Side-chain recognition between a nanobody and a DUF4892 protein

The target is a DUF4892 domain-containing protein from Alphaproteobacteria.

Target sequence: MLLLVLFGAAQAMAASPPRLLSDLDIPLMPGFVEEGDSRVVFDTPQGRIIEVRAMGQQNRQKTLDYYRLLLPSLGWRRIADKSADCGAFCLMARREAEILKLTVTEIKQPRHKTLIYFSVNPE

Starting nanobody, numbered sequentially along the chain: QLQLVESGGGLVQAGGSLRLSCTASGSTTNMGWFRQGPGKEREFVASIKVKSGSTYYVDSVKGRFTISRDNAKNTLYLQMNSLKSEDTAVYYCAALWLLGGRLYFHWGKGTRVTVSS

Predicted complex (target, then binder):
Amino acid sequence: MLLLVLFGAAQAMAASPPRLLSDLDIPLMPGFVEEGDSRVVFDTPQGRIIEVRAMGQQNRQKTLDYYRLLLPSLGWRRIADKSADCGAFCLMARREAEILKLTVTEIKQPRHKTLIYFSVNPE
Amino acid sequence: QLQLVESGGGLVQAGGSLRLSCTASGSTTNMGWFRQGPGKEREFVASIKVKSGSTYYVDSVKGRFTISRDNAKNTLYLQMNSLKSEDTAVYYCAALWLLGGRLYFHWGKGTRVTVSS
Repeated sequence: MLLLVLFGAAQAMAASPPRLLSDLDIPLMPGFVEEGDSRVVFDTPQGRIIEVRAMGQQNRQKTLDYYRLLLPSLGWRRIADKSADCGAFCLMARREAEILKLTVTEIKQPRHKTLIYFSVNPE
Repeated sequence: QLQLVESGGGLVQAGGSLRLSCTASGSTTNMGWFRQGPGKEREFVASIKVKSGSTYYVDSVKGRFTISRDNAKNTLYLQMNSLKSEDTAVYYCAALWLLGGRLYFHWGKGTRVTVSS
């Protein structure tokens, strides 16, 4: 009895939690660095508004697919209707009263980089 | 390094069924299937959260495809029923795995599915 409890607890505590974006409970894909100077955090009566940017060198499609795989497990249900202004390298999802928009773009100048833009708004 | 080995691809007639498998060499937090059809972008098909067993599907496969997992064997399955020519693609197993506080992403090499009319 006691030995089983210790093994269970030890296994749970041995796993390091993933690193999360500042002010968001969303992991940042390895190979990206969060841009602190572009971050927006703002409270409204309807909920929070959070905008976070990250920059890296990962392929744009791989970056989108990373979050396509991850976000449902964090409780973000993808919004199937694309009539909102979400293009090919964009993903929208709902969790409770919050809407996430994730956009992945390429920046060619001055150097080639991939930018992830996370936007969380109240519904 | 995590390794993902897909199998089960092949040629099948429209209306038929096929089951894909993917064995992971280690622990994963999330697993799923993506596919890339001829001349198309790679697209999400289905995923499963390993701990909870919760599943997620793209709308075009709901009711036809079922994702499941044998946790003891670290093996992910995709049961594909009522196949259409539009399902012709290379199917890729994908996974997220946690190492040192970082959540890494890995693809398998893919398995080809051809649906003939």

All structures and effects on binding described here are inferred by computation, and none has been measured.

The first candidate carries N30Y/L98I. In the starting binder, N30 hydrogen-bonds to target S73, and L98 rests against target P17 and P18. The pair ranks far lower than the start, with no reliable binding geometry predicted. A bulky ring at 30 or a differently branched chain at 98 could spoil the fit, but their effects cannot be separated.

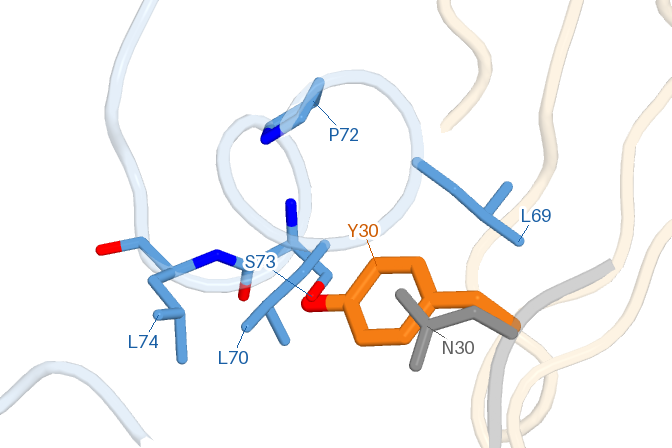
N30Y overlaid on the starting pose near target L69, P72 and S73, with the old side chain gray, the new one orange and target residues blue. Only one of the repeated predictions is pictured each time, with dashes for its possible hydrogen bonds; a bond that most other predictions lack is treated as absent in the text.

A95D replaces a binder alanine that only grazes target L69. This candidate ranks far lower than the start, which remains the current lead. It cannot be placed on the target with confidence, possibly because a carboxylate is costly to strip of water beside a leucine that offers it no polar partner.

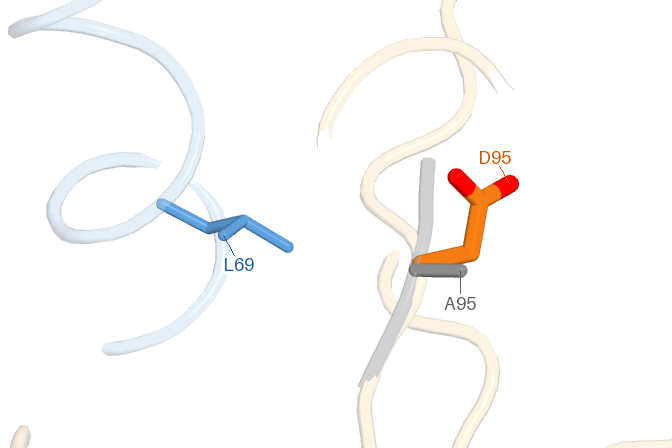
A95D overlaid on the starting pose beside target L69.

L96V/L98E alters two binder leucines: L96 nestles among target Y66, L69 and L70, while L98 meets target P17 and P18. The result ranks far lower, and its pose is uncertain. Shortening one nonpolar side chain and charging the other could each weaken the packing.

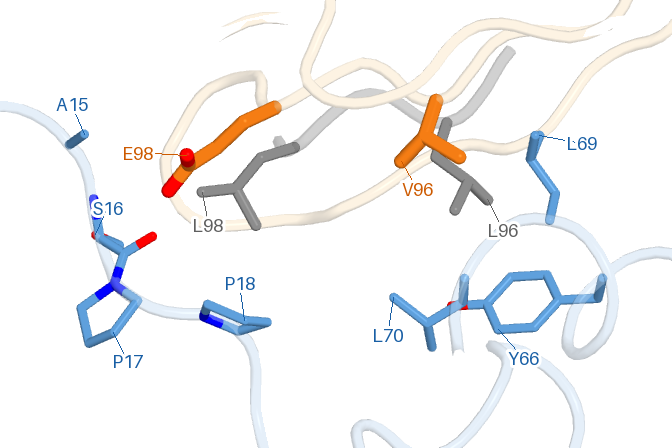
L96V/L98E overlaid on the starting pose, with target P17, P18, Y66, L69 and L70.

Next comes R102Q/L103F. Binder R102 touches target P30 and lies near the like-charged target R19; binder L103 contacts target P27 and L70 and makes a backbone hydrogen bond to target Y66. Together the edits rank far lower than the current lead. No dependable complex emerges, and this pair alone cannot show which edit is responsible.

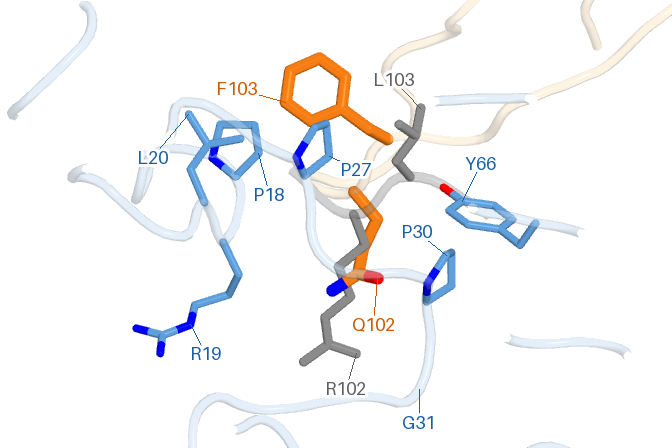
R102Q/L103F among target R19, P27, P30 and Y66.

L96V alone trims the leucine that meets target Y66, L69 and L70. It ranks far lower, without a trustworthy pose, so this edit is damaging even without L98E. Valine is one carbon shorter and branches next to the backbone, and it probably cannot fill this helical patch as leucine does.

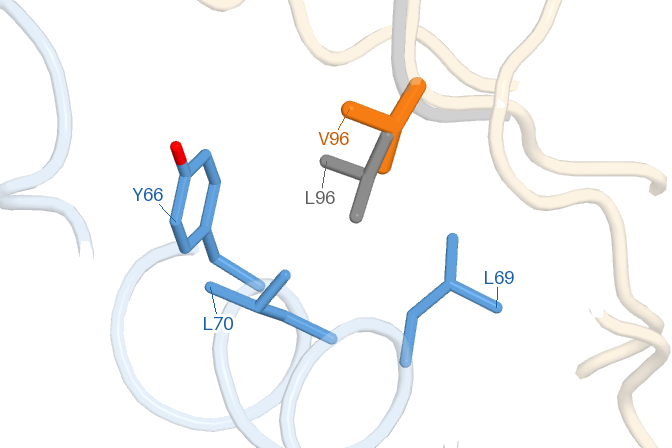
L96V overlaid on the starting pose against target Y66, L69 and L70.

R102Q alone replaces the arginine lying against target P30 and near target R19. The candidate ranks higher and becomes the current lead. Glutamine keeps the P30 contact, and the likely benefit is relief of repulsion between two positive charges. The comparison also points to L103F as the liability in the earlier pair.

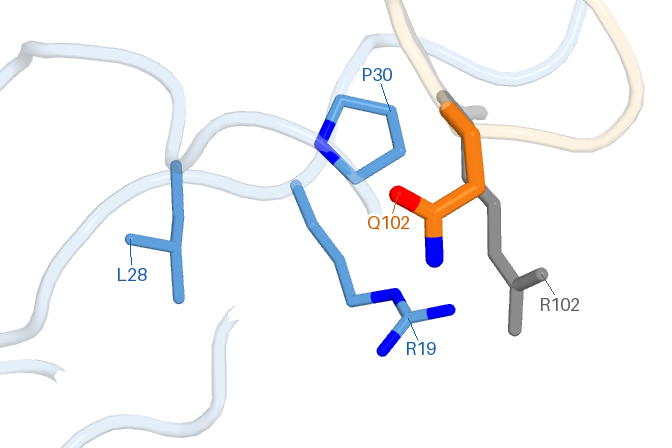
R102Q beside target R19, L28 and P30.

On this new background, L103T changes the leucine that touches target P27 and L70 and makes a backbone hydrogen bond to target Y66. The edit ranks far lower and leaves the binding mode unresolved. Threonine is presumably too short and polar for these nonpolar neighbors.

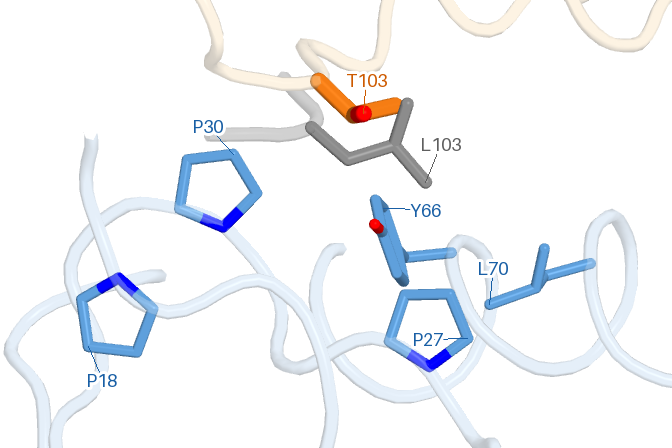
L103T with target P27, Y66 and L70.

T29Y puts an aromatic ring where the binder's threonine has no consistent target contact. Against the current lead, it ranks far lower. Y29 reaches target P18, as does binder L103, and binder N30 and Y56 gain hydrogen bonds to the target backbone at L69 and P72, while binder W107 loses target K62. These changes, mostly gains, do not explain the drop.

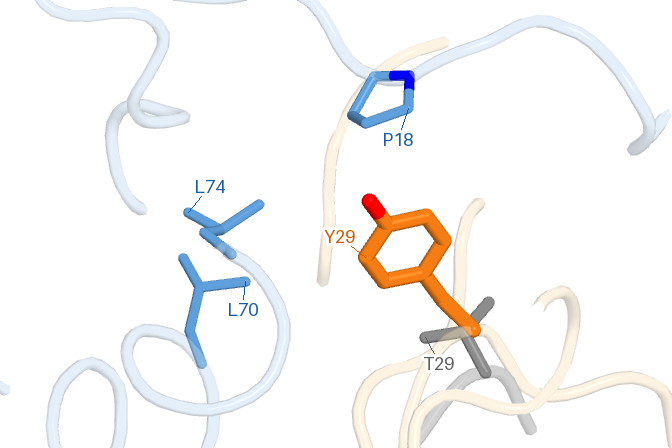
T29Y near target P18, L70 and L74.

L98G removes the side chain that leans on target P18. The candidate ranks far lower, and no clear docking arrangement is predicted. Glycine gives up nonpolar contact with the proline ring and may also make the binder loop too flexible.

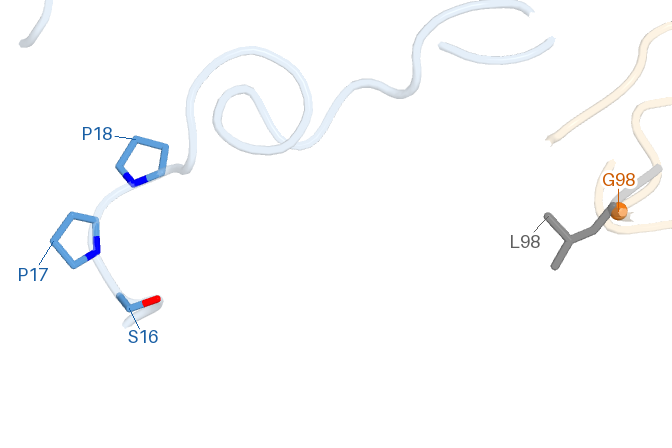
L98G opposite target S16, P17 and P18.

Y56I/Y104F edits two binder tyrosines, Y56 on target P72 and S73, and Y104 on target P30. This combination ranks far lower. F104 retains P30 and binder L103 gains packing against target Y66, but I56 keeps only P72. Losing the broad ring at 56 is a plausible cause, although the missing hydroxyl at 104 cannot be excluded.

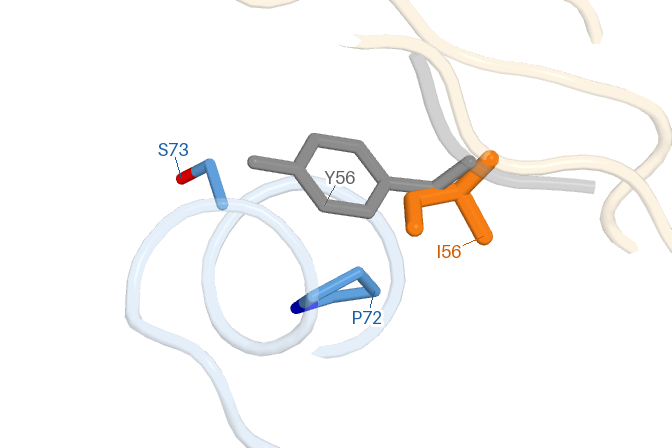
Y56I beside target P72 and S73.

In L98F/G101D, the old leucine touches target P18, and the glycine shares a backbone-to-backbone hydrogen bond with target R19. The candidate ranks about level with the current lead and is not carried forward. F98 still meets P18, whereas D101 only brushes target residues S16 through R19. Either both edits are tolerated or their effects offset each other.

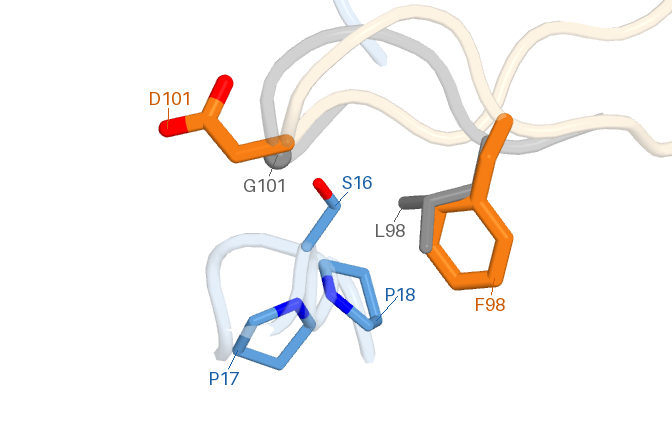
L98F/G101D alongside target S16, P17 and P18.

S47V replaces a binder serine in marginal contact with target L69 and P72. It ranks far lower. Valine packs against both, and binder Y56 and L103 gain target R78 and P18, respectively. However, binder K49 loses its hydrogen bond to the backbone of target S73, and Y56 also leaves S73. The added packing may not repay that disruption.

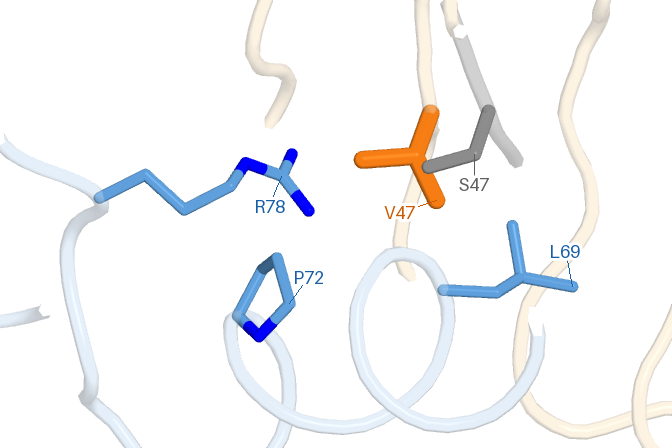
S47V with target L69, P72 and R78.

A94W exchanges an alanine that skims target L69 for the largest side chain. The candidate ranks far lower, with no credible placement on the target. There is probably too little room for an indole ring, either at the interface or within the binder.

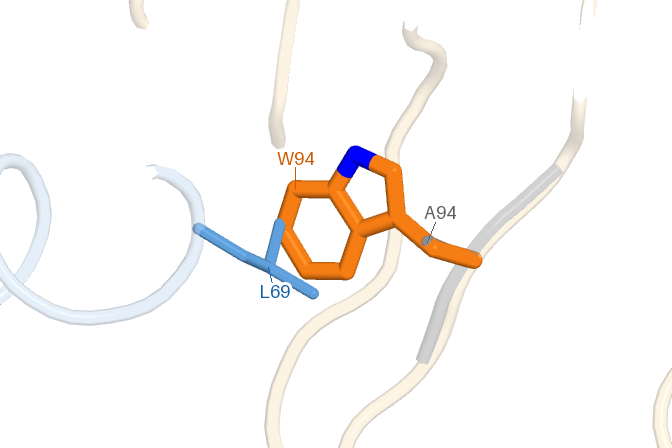
A94W overlaid on the current lead's pose near target L69.

Y56I/Q102L changes the tyrosine on target P72 and S73 and the glutamine on target P30. The pair ranks far lower, and its contacts cannot be reliably assigned. Both candidates containing Y56I fare poorly, which casts suspicion on that edit without isolating it.

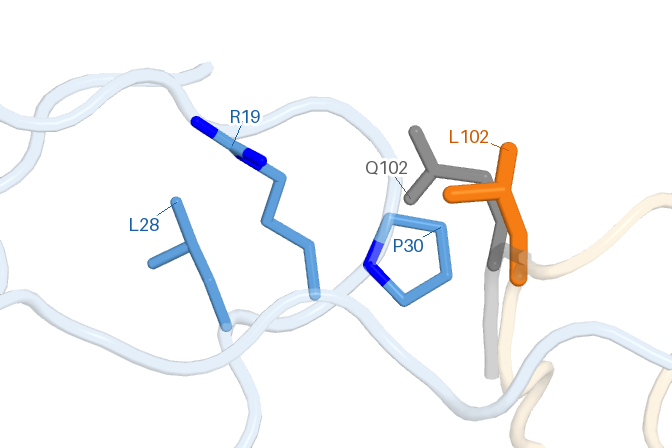
Q102L near target R19, L28 and P30.

N30V/W97Q replaces the asparagine hydrogen-bonded to target S73 and a tryptophan with no lasting target contact. This candidate ranks higher, and both edits join R102Q in the current lead. V30 lies against target L69 and S73, while Q97 still has no steady partner. Elsewhere, binder R42 gains a salt bridge to target D65, binder F44 meets target L69, and binder Y56 trades target S73 for R77; binder W107 loses target K62. A compact nonpolar residue may suit the surface near L69, but the benefit could also come from replacing the tryptophan.

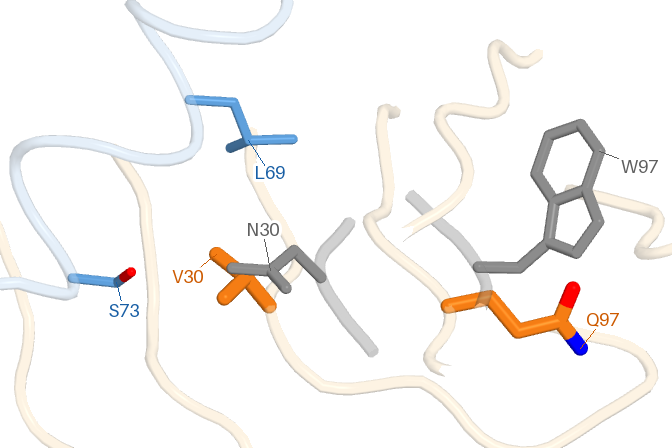
N30V/W97Q with target L69 and S73.

L103F is now made alone, at a leucine that touches target P27 and makes a backbone hydrogen bond to target Y66. The ranking is essentially unchanged, and leucine stays. Phenylalanine keeps both interactions and adds packing against target P18, Y66 and L70 for no net benefit. Given its earlier cost alongside R102Q, tolerance of the ring appears to depend on the surrounding sequence.

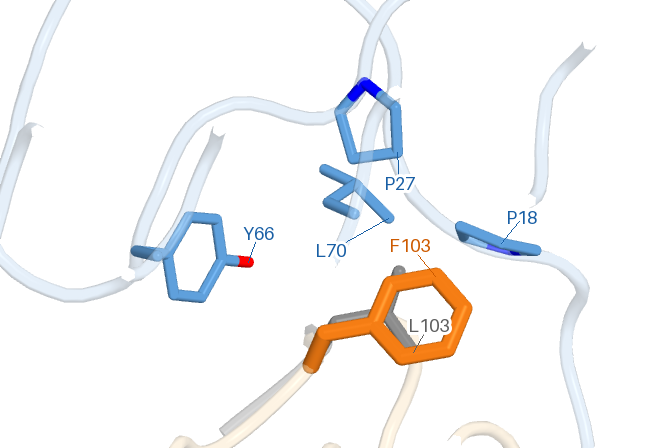
L103F among target P18, P27, Y66 and L70.

T29Y is applied to the current lead, where the threonine still lacks a steady target partner. The candidate ranks higher, and the edit is kept. Y29 settles against target P18, while binder V30 loses target S73. The same edit made the same P18 contact when it ranked far lower, so its value depends on N30V/W97Q, perhaps because those edits change how the loops accommodate the ring.

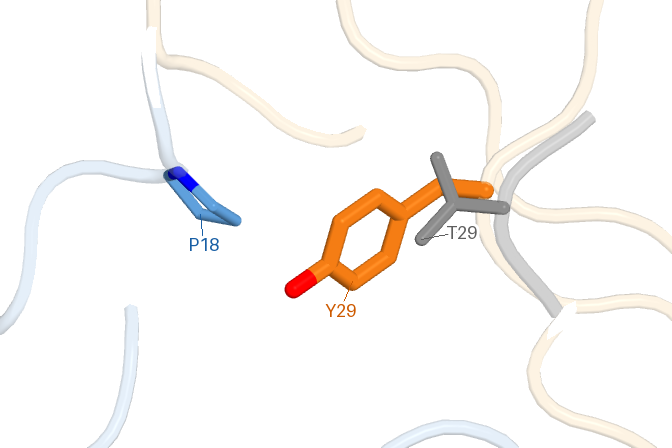
T29Y beside target P18.

Y29L swaps that ring on target P18 for an aliphatic side chain. It ranks lower, so tyrosine is retained. L29 makes no persistent target contact, although binder V30 regains target S73. Like threonine, leucine seems to lack the reach to engage the proline.

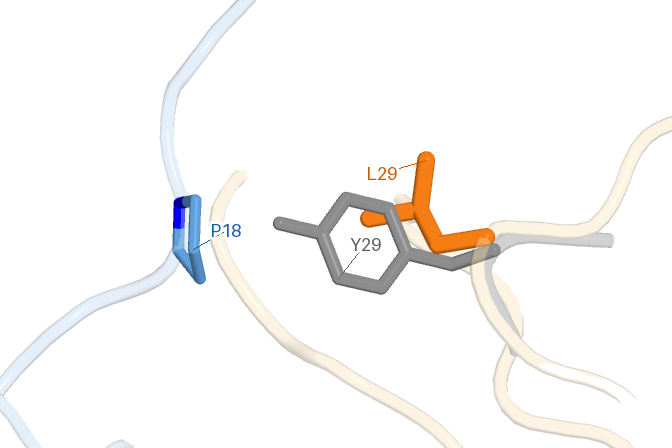
Y29L beside target P18.

L96Y enlarges the binder residue seated among target Y66, L69 and L70. The result ranks far lower than the current lead. Tyrosine keeps Y66 and L70 and hydrogen-bonds to the L70 backbone, but it loses L69 and the pose shifts. Binder F44 gains target P72 and S73, and binder S47 bonds to the S73 backbone, while binder V30 leaves L69 and binder F34 leaves target D65 and R68. Taken with L96V, this suggests a site closely matched to leucine's size and shape.

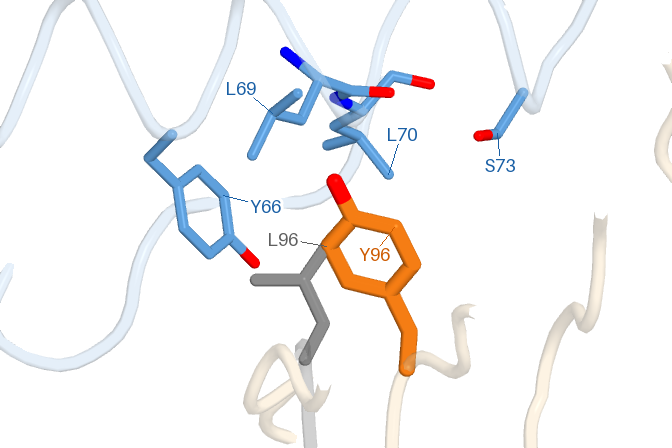
L96Y with target Y66, L69, L70 and S73.

The best design overall carries T29Y/N30V/W97Q/R102Q. It ranks far higher than the start, and its interface is predicted with confidence.

Final sequence: QLQLVESGGGLVQAGGSLRLSCTASGSTYVMGWFRQGPGKEREFVASIKVKSGSTYYVDSVKGRFTISRDNAKNTLYLQMNSLKSEDTAVYYCAALQLLGGQLYFHWGKGTRVTVSS

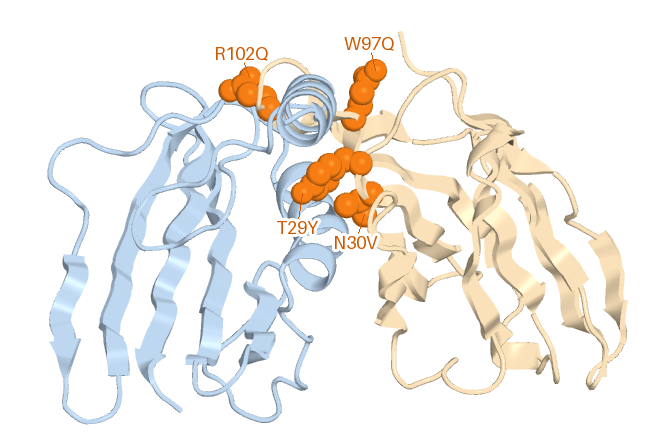
The final complex, with the target pale blue, the binder pale orange and the side chains of T29Y/N30V/W97Q/R102Q as orange spheres.

The predictions favor a binder that covers the target's helical surface around Y66, L69 and L70 with well-fitted nonpolar side chains. Leucine at binder position 96 is preferred to both valine and tyrosine. Binder V30, F34, F44 and F105 share target L69 with it, and binder W107 lies against target D65. Toward target P72 and S73, the favored arrangement keeps binder Y56 on the proline and binder K49 hydrogen-bonded to the serine backbone. Several of these supporting residues are never edited, so their roles rest on modelled contacts alone.

Against the target's proline-rich loops, the predictions favor a substantial hydrophobic side chain at binder position 98, leucine at 103, and neutral glutamine over arginine at 102, near target R19. Binder G100 and G101 make backbone hydrogen bonds to R19, and binder Y104 covers target P30. Tyrosine at binder position 29 is favored against target P18, but only with N30V/W97Q present.

The changes to avoid, by these predictions, are glycine at binder position 98, threonine at 103, and the bulk or charge of S47V, A94W and A95D near target L69. Additional contacts alone do not assure a higher rank, especially when they displace existing ones.